# Nanobody design against a Bacteroidota GNAT family N-acetyltransferase

The target was a GNAT family N-acetyltransferase from Bacteroidota, possibly one domain of the full protein.

Target sequence: MYKTFETERLILKPTDLEDAEFILALLNTPKWLQFIGDRNVQNREDALHYIKTRILYQYERLGYGNYTVIRKEDGVKIGSCGLYDREGLEGIDIGFAFFPEYEGKGYGFEAASRILKAAIEDFSLKKIKAITNLENYASQKLLEKIGLVKVDKIKMHNDELFLFELSV

Starting nanobody, numbered sequentially along the chain: QVQLQESGGGLVQAGGSLRLSCAASGSIGSFFRSGWYRQAPGKQRELLASINRSGNKNYADSVKDRFTISRDNAKNTVYLQINSLKPEDTAVYYCNSLYDADPYGVGTYWGQGTQVTVSS

Predicted complex (target, then binder):
């Protein structure tokens, strides 16, 4: 079993097949489509396939991956945060995405700060990266708030992205 | 609960030197990393130098030969020695430090800044 993490208000649970409906909804939010990109996940069956081939596969290889962010007070799945071995980027990057109604409440920072601590202490990572769209100002501010610094502008496929890094 | 206080700035003639200090106080846990940044009016904040808990140091190319970062672990203080100062080094200098000061996550802290003004 993979480790679950928690904060004052949140549980960060390893994403599994029970999260299929949550994954379907999250990957089709406006901000996901705008800044991360359409994964062509259109129904529950697609979400199960995505979880198996993208999320569970990484857990088997590395012991960490995408975490479903659950609010303790009511058990609602509000977003995801995790550490990813992304094709086209050497090393491990931190990422996050939340439903619009849970933005602006400090949940993003709370989750990302906890996952960053796990990256350092539980998974012994010495460098944590992140990539984000040049126009995703909220993501850029959050990355700076948790201590990553913009170090480069890179090109992945047809997109220009900012590269952020933290070495510990 | 961690506070960072920068000091050591001031007015200096071109070619001069200053030693900036960033002292951490409060409920301080394990040290992860510190960095020194600067921001001139109308410019973006830029990273100048960093030091991590293993003692590894990194410098921006623009200051690599003139600036030196160091840390006194006993005093929880990070220093930036800034030599051969030029008028273009005029800016507010900030420190940023990461500590394990929160039971749930990484504590990230910024100081309020110290002004460095280099006259020709």
């Amino acid at each position: 079993m993979y480790k679950t993490f928690e904060t004052e208000r949140l549980i960060l649970k390893p994403t599994d097949l029970e999260d299929a409906e949550f994954i379907l909804a999250l990957l089709n939010t406006p901000k996901w489509l705008q800044f991360i990109g359409d994964r062509n996940v259109q129904n529950r069956e697609d979400a199960l396939h995505y979880i198996k081939t993208r999320i569970l596969y990484q857990y088997e290889r590395l012991g960490y991956g995408n975490y479903t962010v659950i609010r303790k007070e009511d058990g609602v799945k509000i977003g995801s945060c995790g550490l990813y071995d992304r094709e086209g980027l050497e090393g491990i990057d931190i990422g996050f995405a939340f439903f619009p109604e849970y933005e602006g409440k400090g949940y993003g920072f709370e989750a990302a700060s906890r996952i960053l601590k796990a990256a350092i202490e539980d998974f012994s990572l010495k460098k944590i990266k992140a990539i984000t769209n040049l126009e995703n100002y909220a993501s850029q501010k959050l990355l700076e708030k948790i201590g990553l610094v913009k170090v480069d502008k890179i090109k992945m496929h047809n997109d220009e992205l900012f590269l952020f890094e933290l070495s510990v | 609960q961690v506070q960072l206080q920068e000091s050591g700035g001031g007015l200096v003639q071109a070619g001069g030197s200053l030693r900036l200090s960033c002292a951490a106080s409060g409920s301080i846990g394990s040290f992860f990393r510190s960095g020194w940044y600067r921001q001139a009016p109308g410019k973006q904040r830029e990273l100048l130098a960093s030091i991590n808990r293993s003692g590894n140091k990194n410098y921006a190319d623009s200051v690599k030969d003139r600036f030196t970062i160091s840390r006194d672990n006993a005093k929880n203080t990070v220093y930036l020695q800034i030599n051969s100062l030029k008028p273009e080094d005029t800016a507010v200098y900030y420190c940023n430090s990461l500590y394990d000061a929160d039971p749930y996550g990484v504590g990230t802290y910024w100081g309020q800044g110290t002004q460095v003004t280099v006259s020709s």

Every structure and outcome here reflects how a computational model saw the interface, and none was measured in a lab.

## CDR3 against the target's helices

The first mutant carried V106F in CDR3. The binder's Val106 lay against the target's helical residues Leu116 and Lys117, and its backbone was hydrogen-bonded to Ser113. The mutant ranked lower than the starting design, which served as the baseline. The model could not place it reliably, so its contacts were unknown. A phenyl ring may have been too bulky for a residue held so close to the helix.

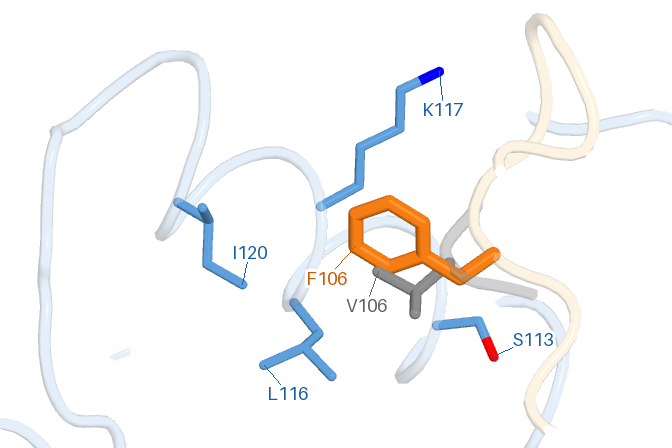
V106F beside the target's Ser113, Leu116, Lys117 and Ile120, with the old side chain gray, the new one orange and target residues blue. These views use one predicted model apiece and draw its polar contacts as dashes; the text follows the consensus of the predictions, so the two can differ.

T108Q changed a CDR3 threonine that rested on the target's Lys145 and Ile146 and hydrogen-bonded to their backbone. The result was a predicted loss, with no dependable structure of the complex. Glutamine can also form hydrogen bonds, but it is longer and may have lacked room so near the target's main chain.

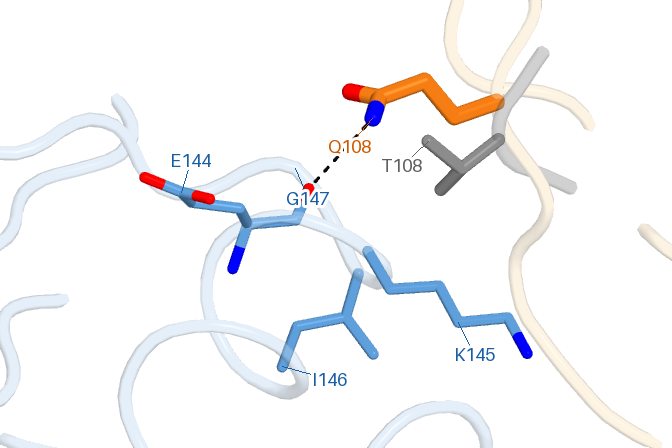
T108Q with target residues Glu144, Lys145, Ile146 and Gly147.

G105A added a methyl group where the binder's glycine only grazed the target's Ser113, Arg114 and Lys117. This mutant came out behind in the prediction, and its placement was uncertain. Perhaps alanine gave up some of glycine's backbone freedom without reaching far enough to gain useful contact.

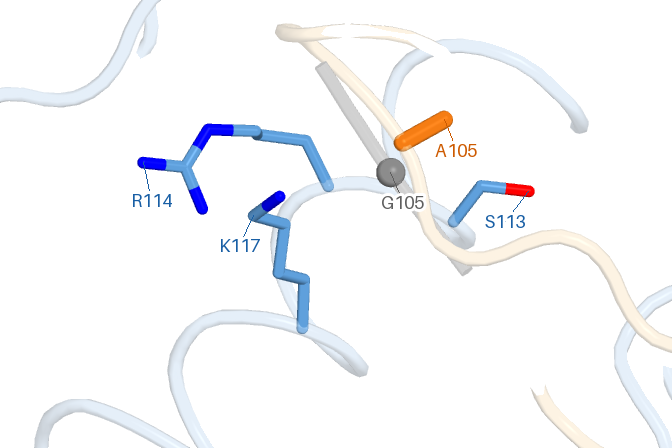
G105A near the target's Ser113, Arg114 and Lys117.

V106A shortened the valine that sat against the target's Leu116 and Lys117. It was computed to be unfavorable and yielded no trustworthy binding mode. Alanine can make the same backbone hydrogen bonds, so the likelier cost was lost nonpolar contact. With both a larger and a smaller residue behind valine, the site appeared sensitive to size.

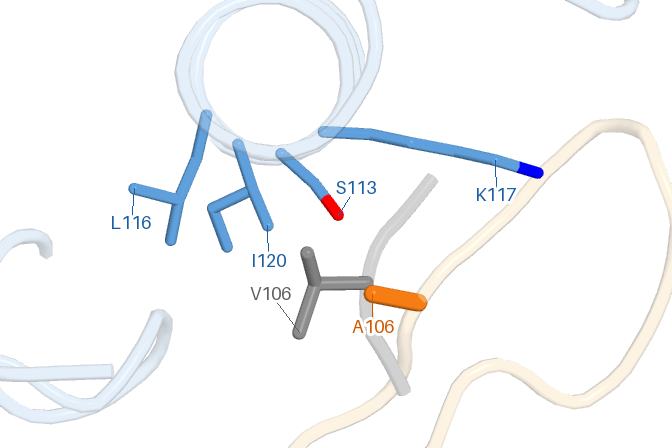
V106A laid onto the earlier design's pose, with the target's Ser113, Leu116, Lys117 and Ile120.

## The charged patch at Lys117 and Glu121

D100H replaced a CDR3 aspartate with mixed surroundings: it formed a salt bridge with the target's Lys117 but also lay near the negatively charged Glu121. The mutant ranked lower, and the model did not settle on an arrangement for it. A mostly neutral histidine would ease the repulsion and give up the salt bridge, which suggested that the bridge mattered more.

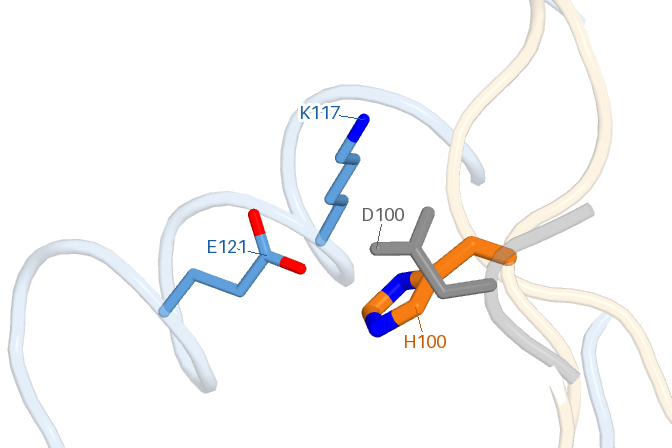
D100H with the target's Lys117 and Glu121.

D100R reversed the charge of that same aspartate between the target's Lys117 and Glu121. The prediction put it behind the baseline, again without a reliable complex. Arginine could in principle have paired with Glu121, but it would also have faced a positive lysine. Both substitutions were consistent with a need for an acidic partner for Lys117.

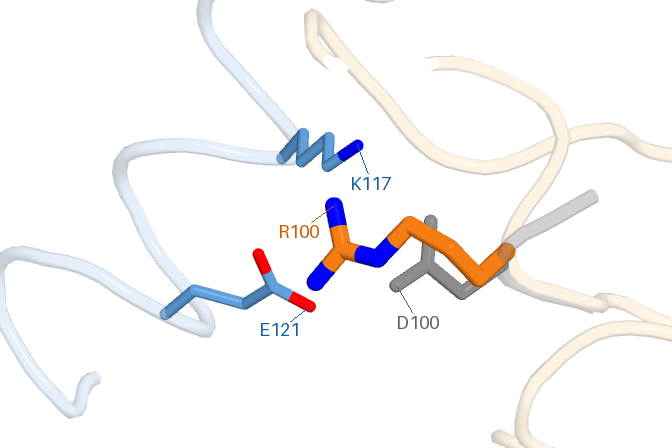
D100R laid onto the earlier design's pose, beside the target's Lys117 and Glu121.

## The target's C-terminal end and the helix face

L98I altered the CDR3 leucine that touched Leu166 in the target's C-terminal strand. The mutation gave a predicted loss and left the binding mode unresolved. Isoleucine matches leucine in size and nonpolar character but branches nearer the backbone, so shape was the likely issue, whether against the target or within the binder.

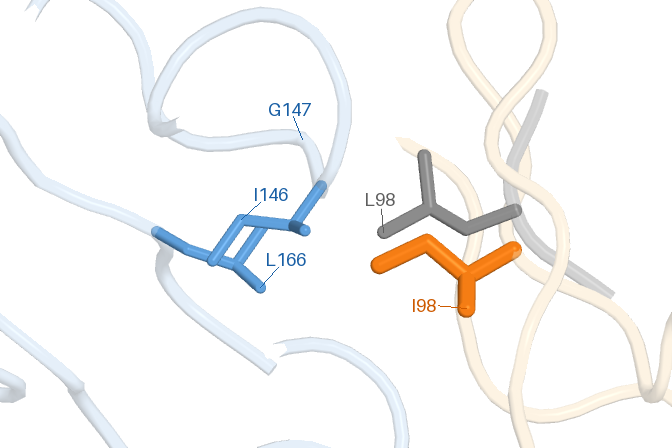
L98I with target residues Ile146, Gly147 and Leu166.

V106Y put a tyrosine in place of the valine lying on the target's Leu116 and Lys117. It came out behind in the prediction, with no interface firm enough to interpret. As with phenylalanine, the ring probably took more space than the helix face offered, and the added hydroxyl did not appear to compensate.

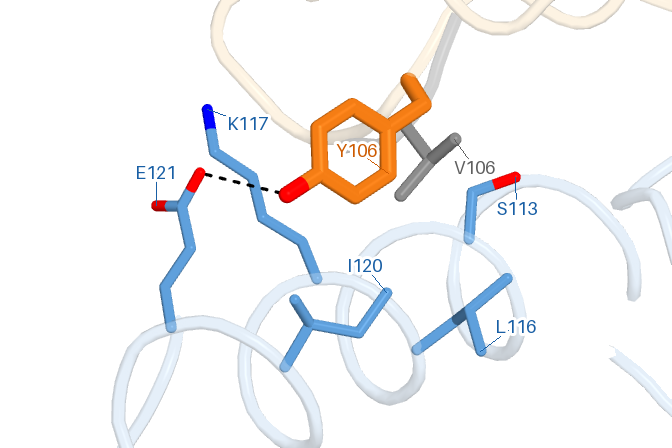
V106Y among the target's Ser113, Leu116, Lys117, Ile120 and Glu121.

In CDR2, N52D changed an asparagine that contacted Val168, the last residue of the target sequence. The mutant ranked lower and could not be positioned with confidence. Aspartate has nearly the same shape as asparagine, which pointed to its charge or its lack of a hydrogen-bond donor. A carboxylate would be a poor neighbor for a nonpolar valine at the end of a chain.

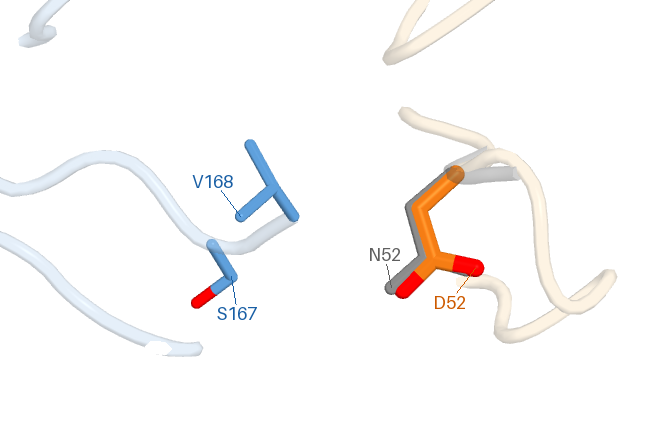
N52D laid onto the earlier design's pose, with the target's Ser167 and Val168.

G105D introduced an acid at the CDR3 glycine that lightly brushed the target's Ser113, Arg114 and Lys117. This was computed to be unfavorable, and the predicted placement was unreliable. Nearby positive charges were apparently not enough to reward an aspartate. Its short side chain may have been costly to strip of water while offering little nonpolar surface.

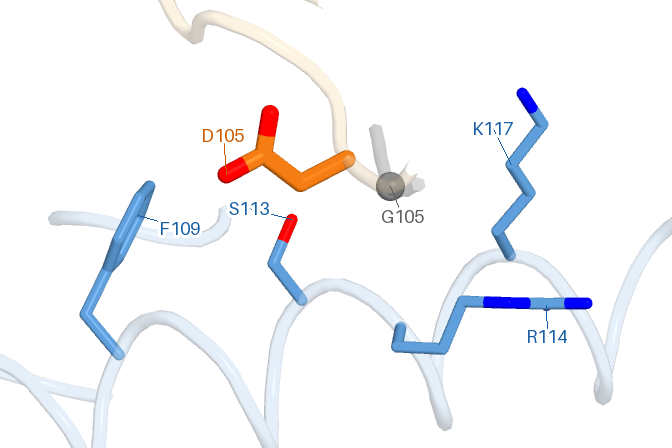
G105D with the target's Phe109, Ser113, Arg114 and Lys117.

V106P replaced the valine whose backbone was hydrogen-bonded to the target's Ser113. A predicted loss followed, with no well-defined complex. Proline has no backbone NH and restricts the chain's geometry, so it may have disturbed that bonding as well as valine's fit against the helix.

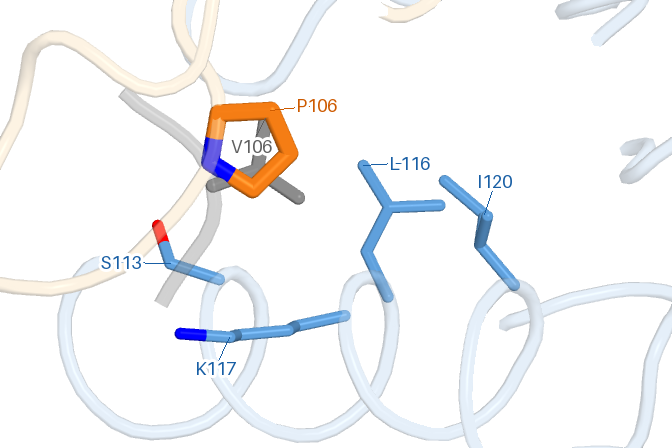
V106P with the target's Ser113, Leu116, Lys117 and Ile120.

## CDR3 position 107 and the C-terminal strand

G107E added a side chain at a CDR3 glycine that had no consistent contact with the target. The mutant came out ahead in the prediction and became the baseline.

The new glutamate made no consistent contact either, and the differences appeared elsewhere. The binder's Arg53 in CDR2 gained a salt bridge with the target's Glu121, and its Tyr104 gained contact with the target's Glu6, while its Leu98 drew away from Leu166. Replacing a flexible glycine may have shifted the loop and the way the nanobody sat, but the contacts did not establish a cause.

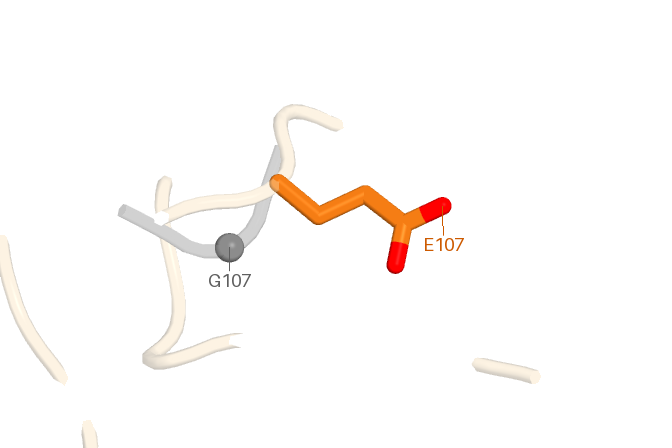
G107E, with no target residue close enough to be drawn.

R33Y, made on the new baseline, replaced a CDR1 arginine that hydrogen-bonded to the backbone of the target's Ser167 and lay against Val168. It ranked far lower, and the model found no convincing way to dock it. Arginine combines a flexible aliphatic stem with a tip rich in hydrogen-bond donors. A rigid, uncharged tyrosine probably could not serve both roles at this end of the target.

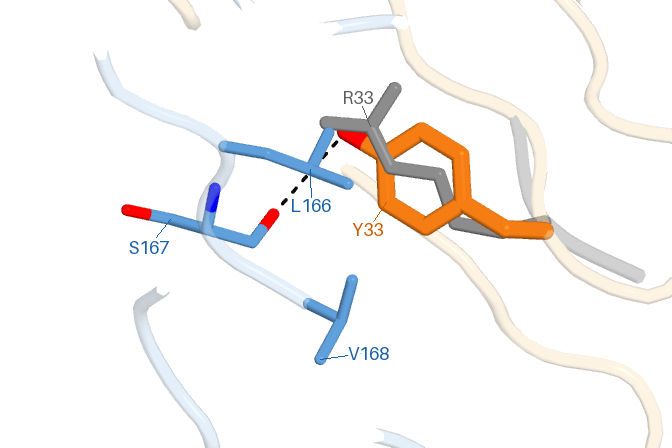
R33Y with the target's Leu166, Ser167 and Val168.

L98Y enlarged the CDR3 leucine, which by then made only slight contact with the target's Ile146 and Leu166. The predicted loss was large, and the mutant's position on the target was uncertain. Such light contact did not readily explain the size of the drop. Taken with the isoleucine result, it suggested that leucine's shape suited a confined space or helped support CDR3.

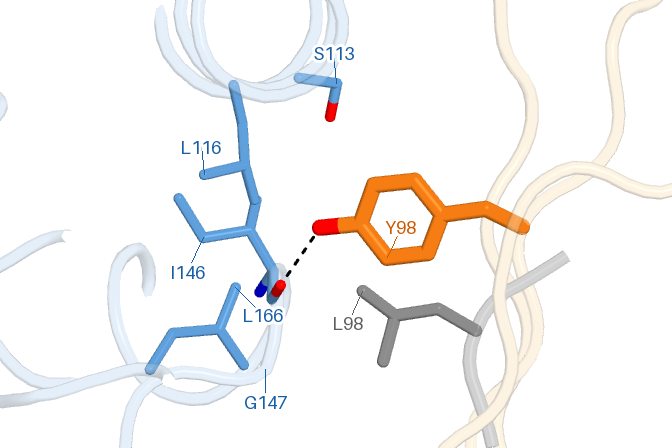
L98Y with the target's Ser113, Leu116, Ile146, Gly147 and Leu166.

## CDR3 along Ser113 and Lys145

G105L placed a leucine at the glycine that still only skimmed the target's Ser113, Arg114 and Lys117. It produced a large predicted gain and was carried forward with G107E as the baseline.

Leu105 lay against the target's Glu110, Ser113 and Arg114. These residues are polar, but glutamate and arginine have nonpolar stems that a leucine can cover. Leucine probably had the reach that alanine lacked and the nonpolar surface that aspartate lacked. Those two had been tested before G107E was present, however, so the comparison was not exact.

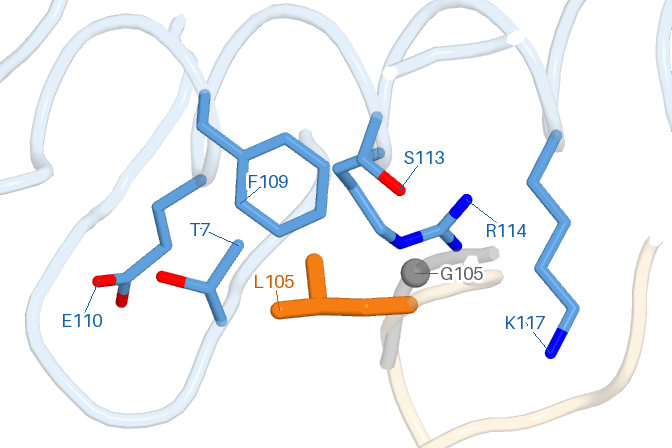
G105L with the target's Thr7, Phe109, Glu110, Ser113, Arg114 and Lys117.

V106N made the neighboring binder position polar. In this baseline, Val106 touched the target's Lys117 and kept a backbone hydrogen bond to Ser113. The mutant fell far behind in the prediction and had no credible binding mode. Asparagine is close to valine in size, so the likely problem was an amide placed where a nonpolar group had covered the lysine's stem.

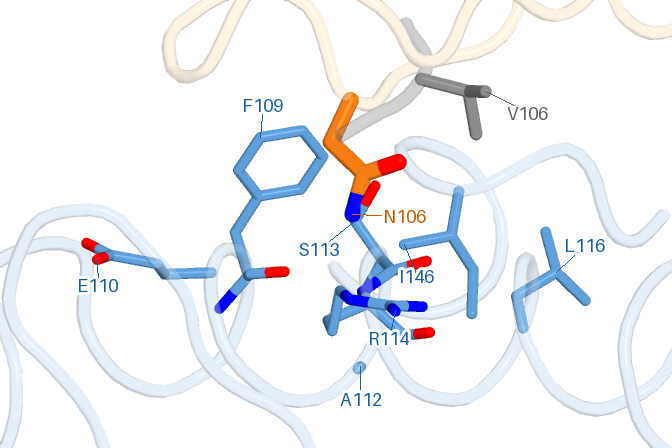
V106N laid onto the earlier design's pose, with target residues including Ser113, Arg114, Leu116 and Ile146.

T108A trimmed the binder's threonine, which now rested on the target's Lys145, Ile146 and Gly147 without its original hydrogen bonds. The mutation was computed to be favorable and joined G105L and G107E in the baseline.

Ala108 formed a backbone-to-backbone hydrogen bond with the target's Lys145. The binder's Glu107 also came to lie against the target's Phe109 and Lys145, and its Leu105 reached the target's Thr7. The smaller side chain probably let the loop settle closer, a reading that also fit the earlier loss with the longer glutamine.

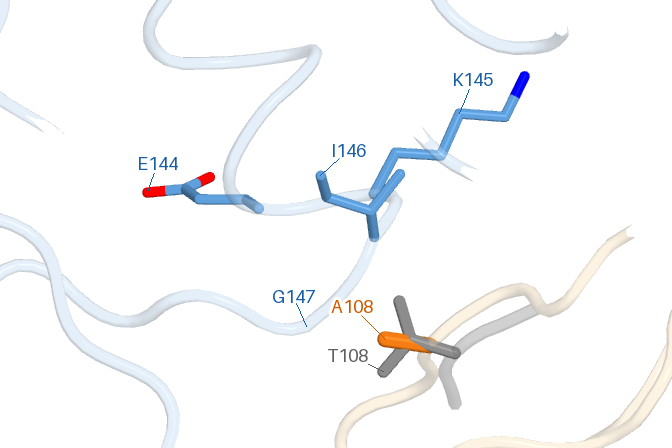
T108A with target residues Glu144, Lys145, Ile146 and Gly147.

V106L lengthened the valine by one carbon, at the position that touched the target's Lys117 and hydrogen-bonded through its backbone to Ser113. The mutant ranked lower, and the baseline kept valine. Leu106 retained both interactions, so the contacts did not explain the loss. Valine's compact shape, branched next to the backbone, may simply have suited the loop and the helix better.

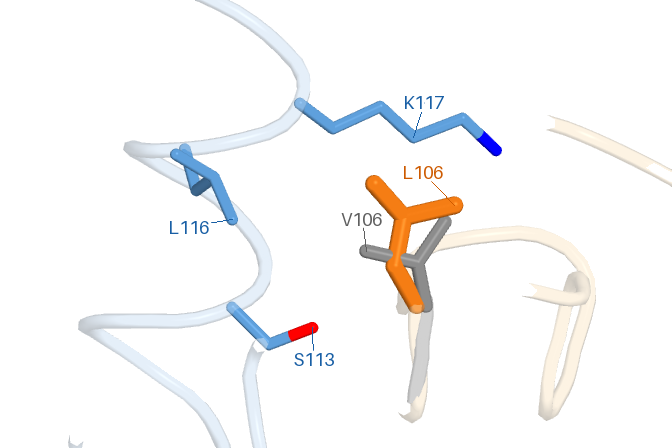
V106L with the target's Ser113, Leu116 and Lys117.

## The full interface

The best design combined G105L, G107E and T108A, all in CDR3. It ranked far higher than the starting nanobody, and its interface was predicted with confidence.

Final nanobody: QVQLQESGGGLVQAGGSLRLSCAASGSIGSFFRSGWYRQAPGKQRELLASINRSGNKNYADSVKDRFTISRDNAKNTVYLQINSLKPEDTAVYYCNSLYDADPYLVEAYWGQGTQVTVSS

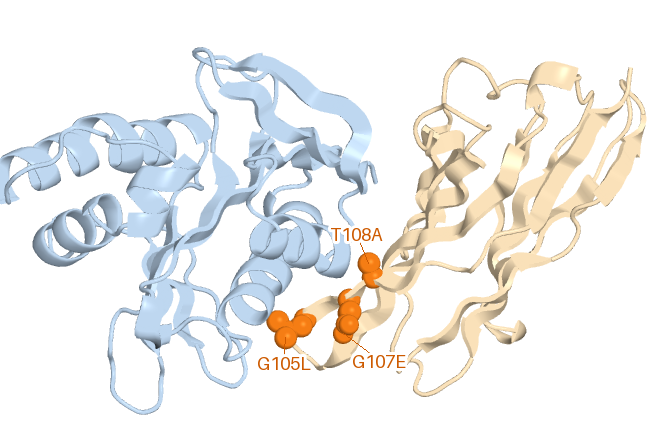
The whole final complex, with the target pale blue, the binder pale orange and the side chains that differ from the start shown as orange spheres.

## What the target wants from a binder

The predictions favored a CDR3 fitted closely to the target helix spanning Phe109 to Glu121. At binder position 105 they favored leucine, a nonpolar residue long enough to reach Glu110, Ser113, Arg114 and the nearby Thr7, whereas alanine and aspartate lost ground. At 106 they favored valine, touching Lys117 with its backbone bonded to Ser113. Smaller, larger, aromatic, polar and proline replacements all ranked lower there. Glutamate was preferred to glycine at 107, though perhaps not for its charge. At 108, the small alanine allowed backbone pairing with the target's Lys145, and the longer glutamine was disfavored.

The preferred arrangement also paired the binder's Asp100 with the target's Lys117, and the binder's Arg53 with Glu121. Removing or reversing the charge at 100 was unfavorable in the model. Toward the target's C-terminal end, the predictions favored keeping the binder's Arg33 against Leu166, Ser167 and Val168, along with leucine at 98 and asparagine at 52. Tyrosine at 33 or 98 brought large predicted losses, and isoleucine at 98 and aspartate at 52 also came out behind.

Other modelled contacts were never tested by mutation. The binder's Phe32 lay on the target's Lys117, Ile120 and Glu121, its Tyr104 on Glu6, Thr7 and Glu8, and its framework residues Tyr37 and Trp110 on Val149. Like charges remained close between the binder's Asp102 and the target's Glu8, and between Arg53 and Lys117, at unknown cost. Overall, the predictions favored preserving the salt bridges and backbone hydrogen bonds, covering the helix with nonpolar side chains of the right size, and avoiding bulk where CDR3 ran close to the target.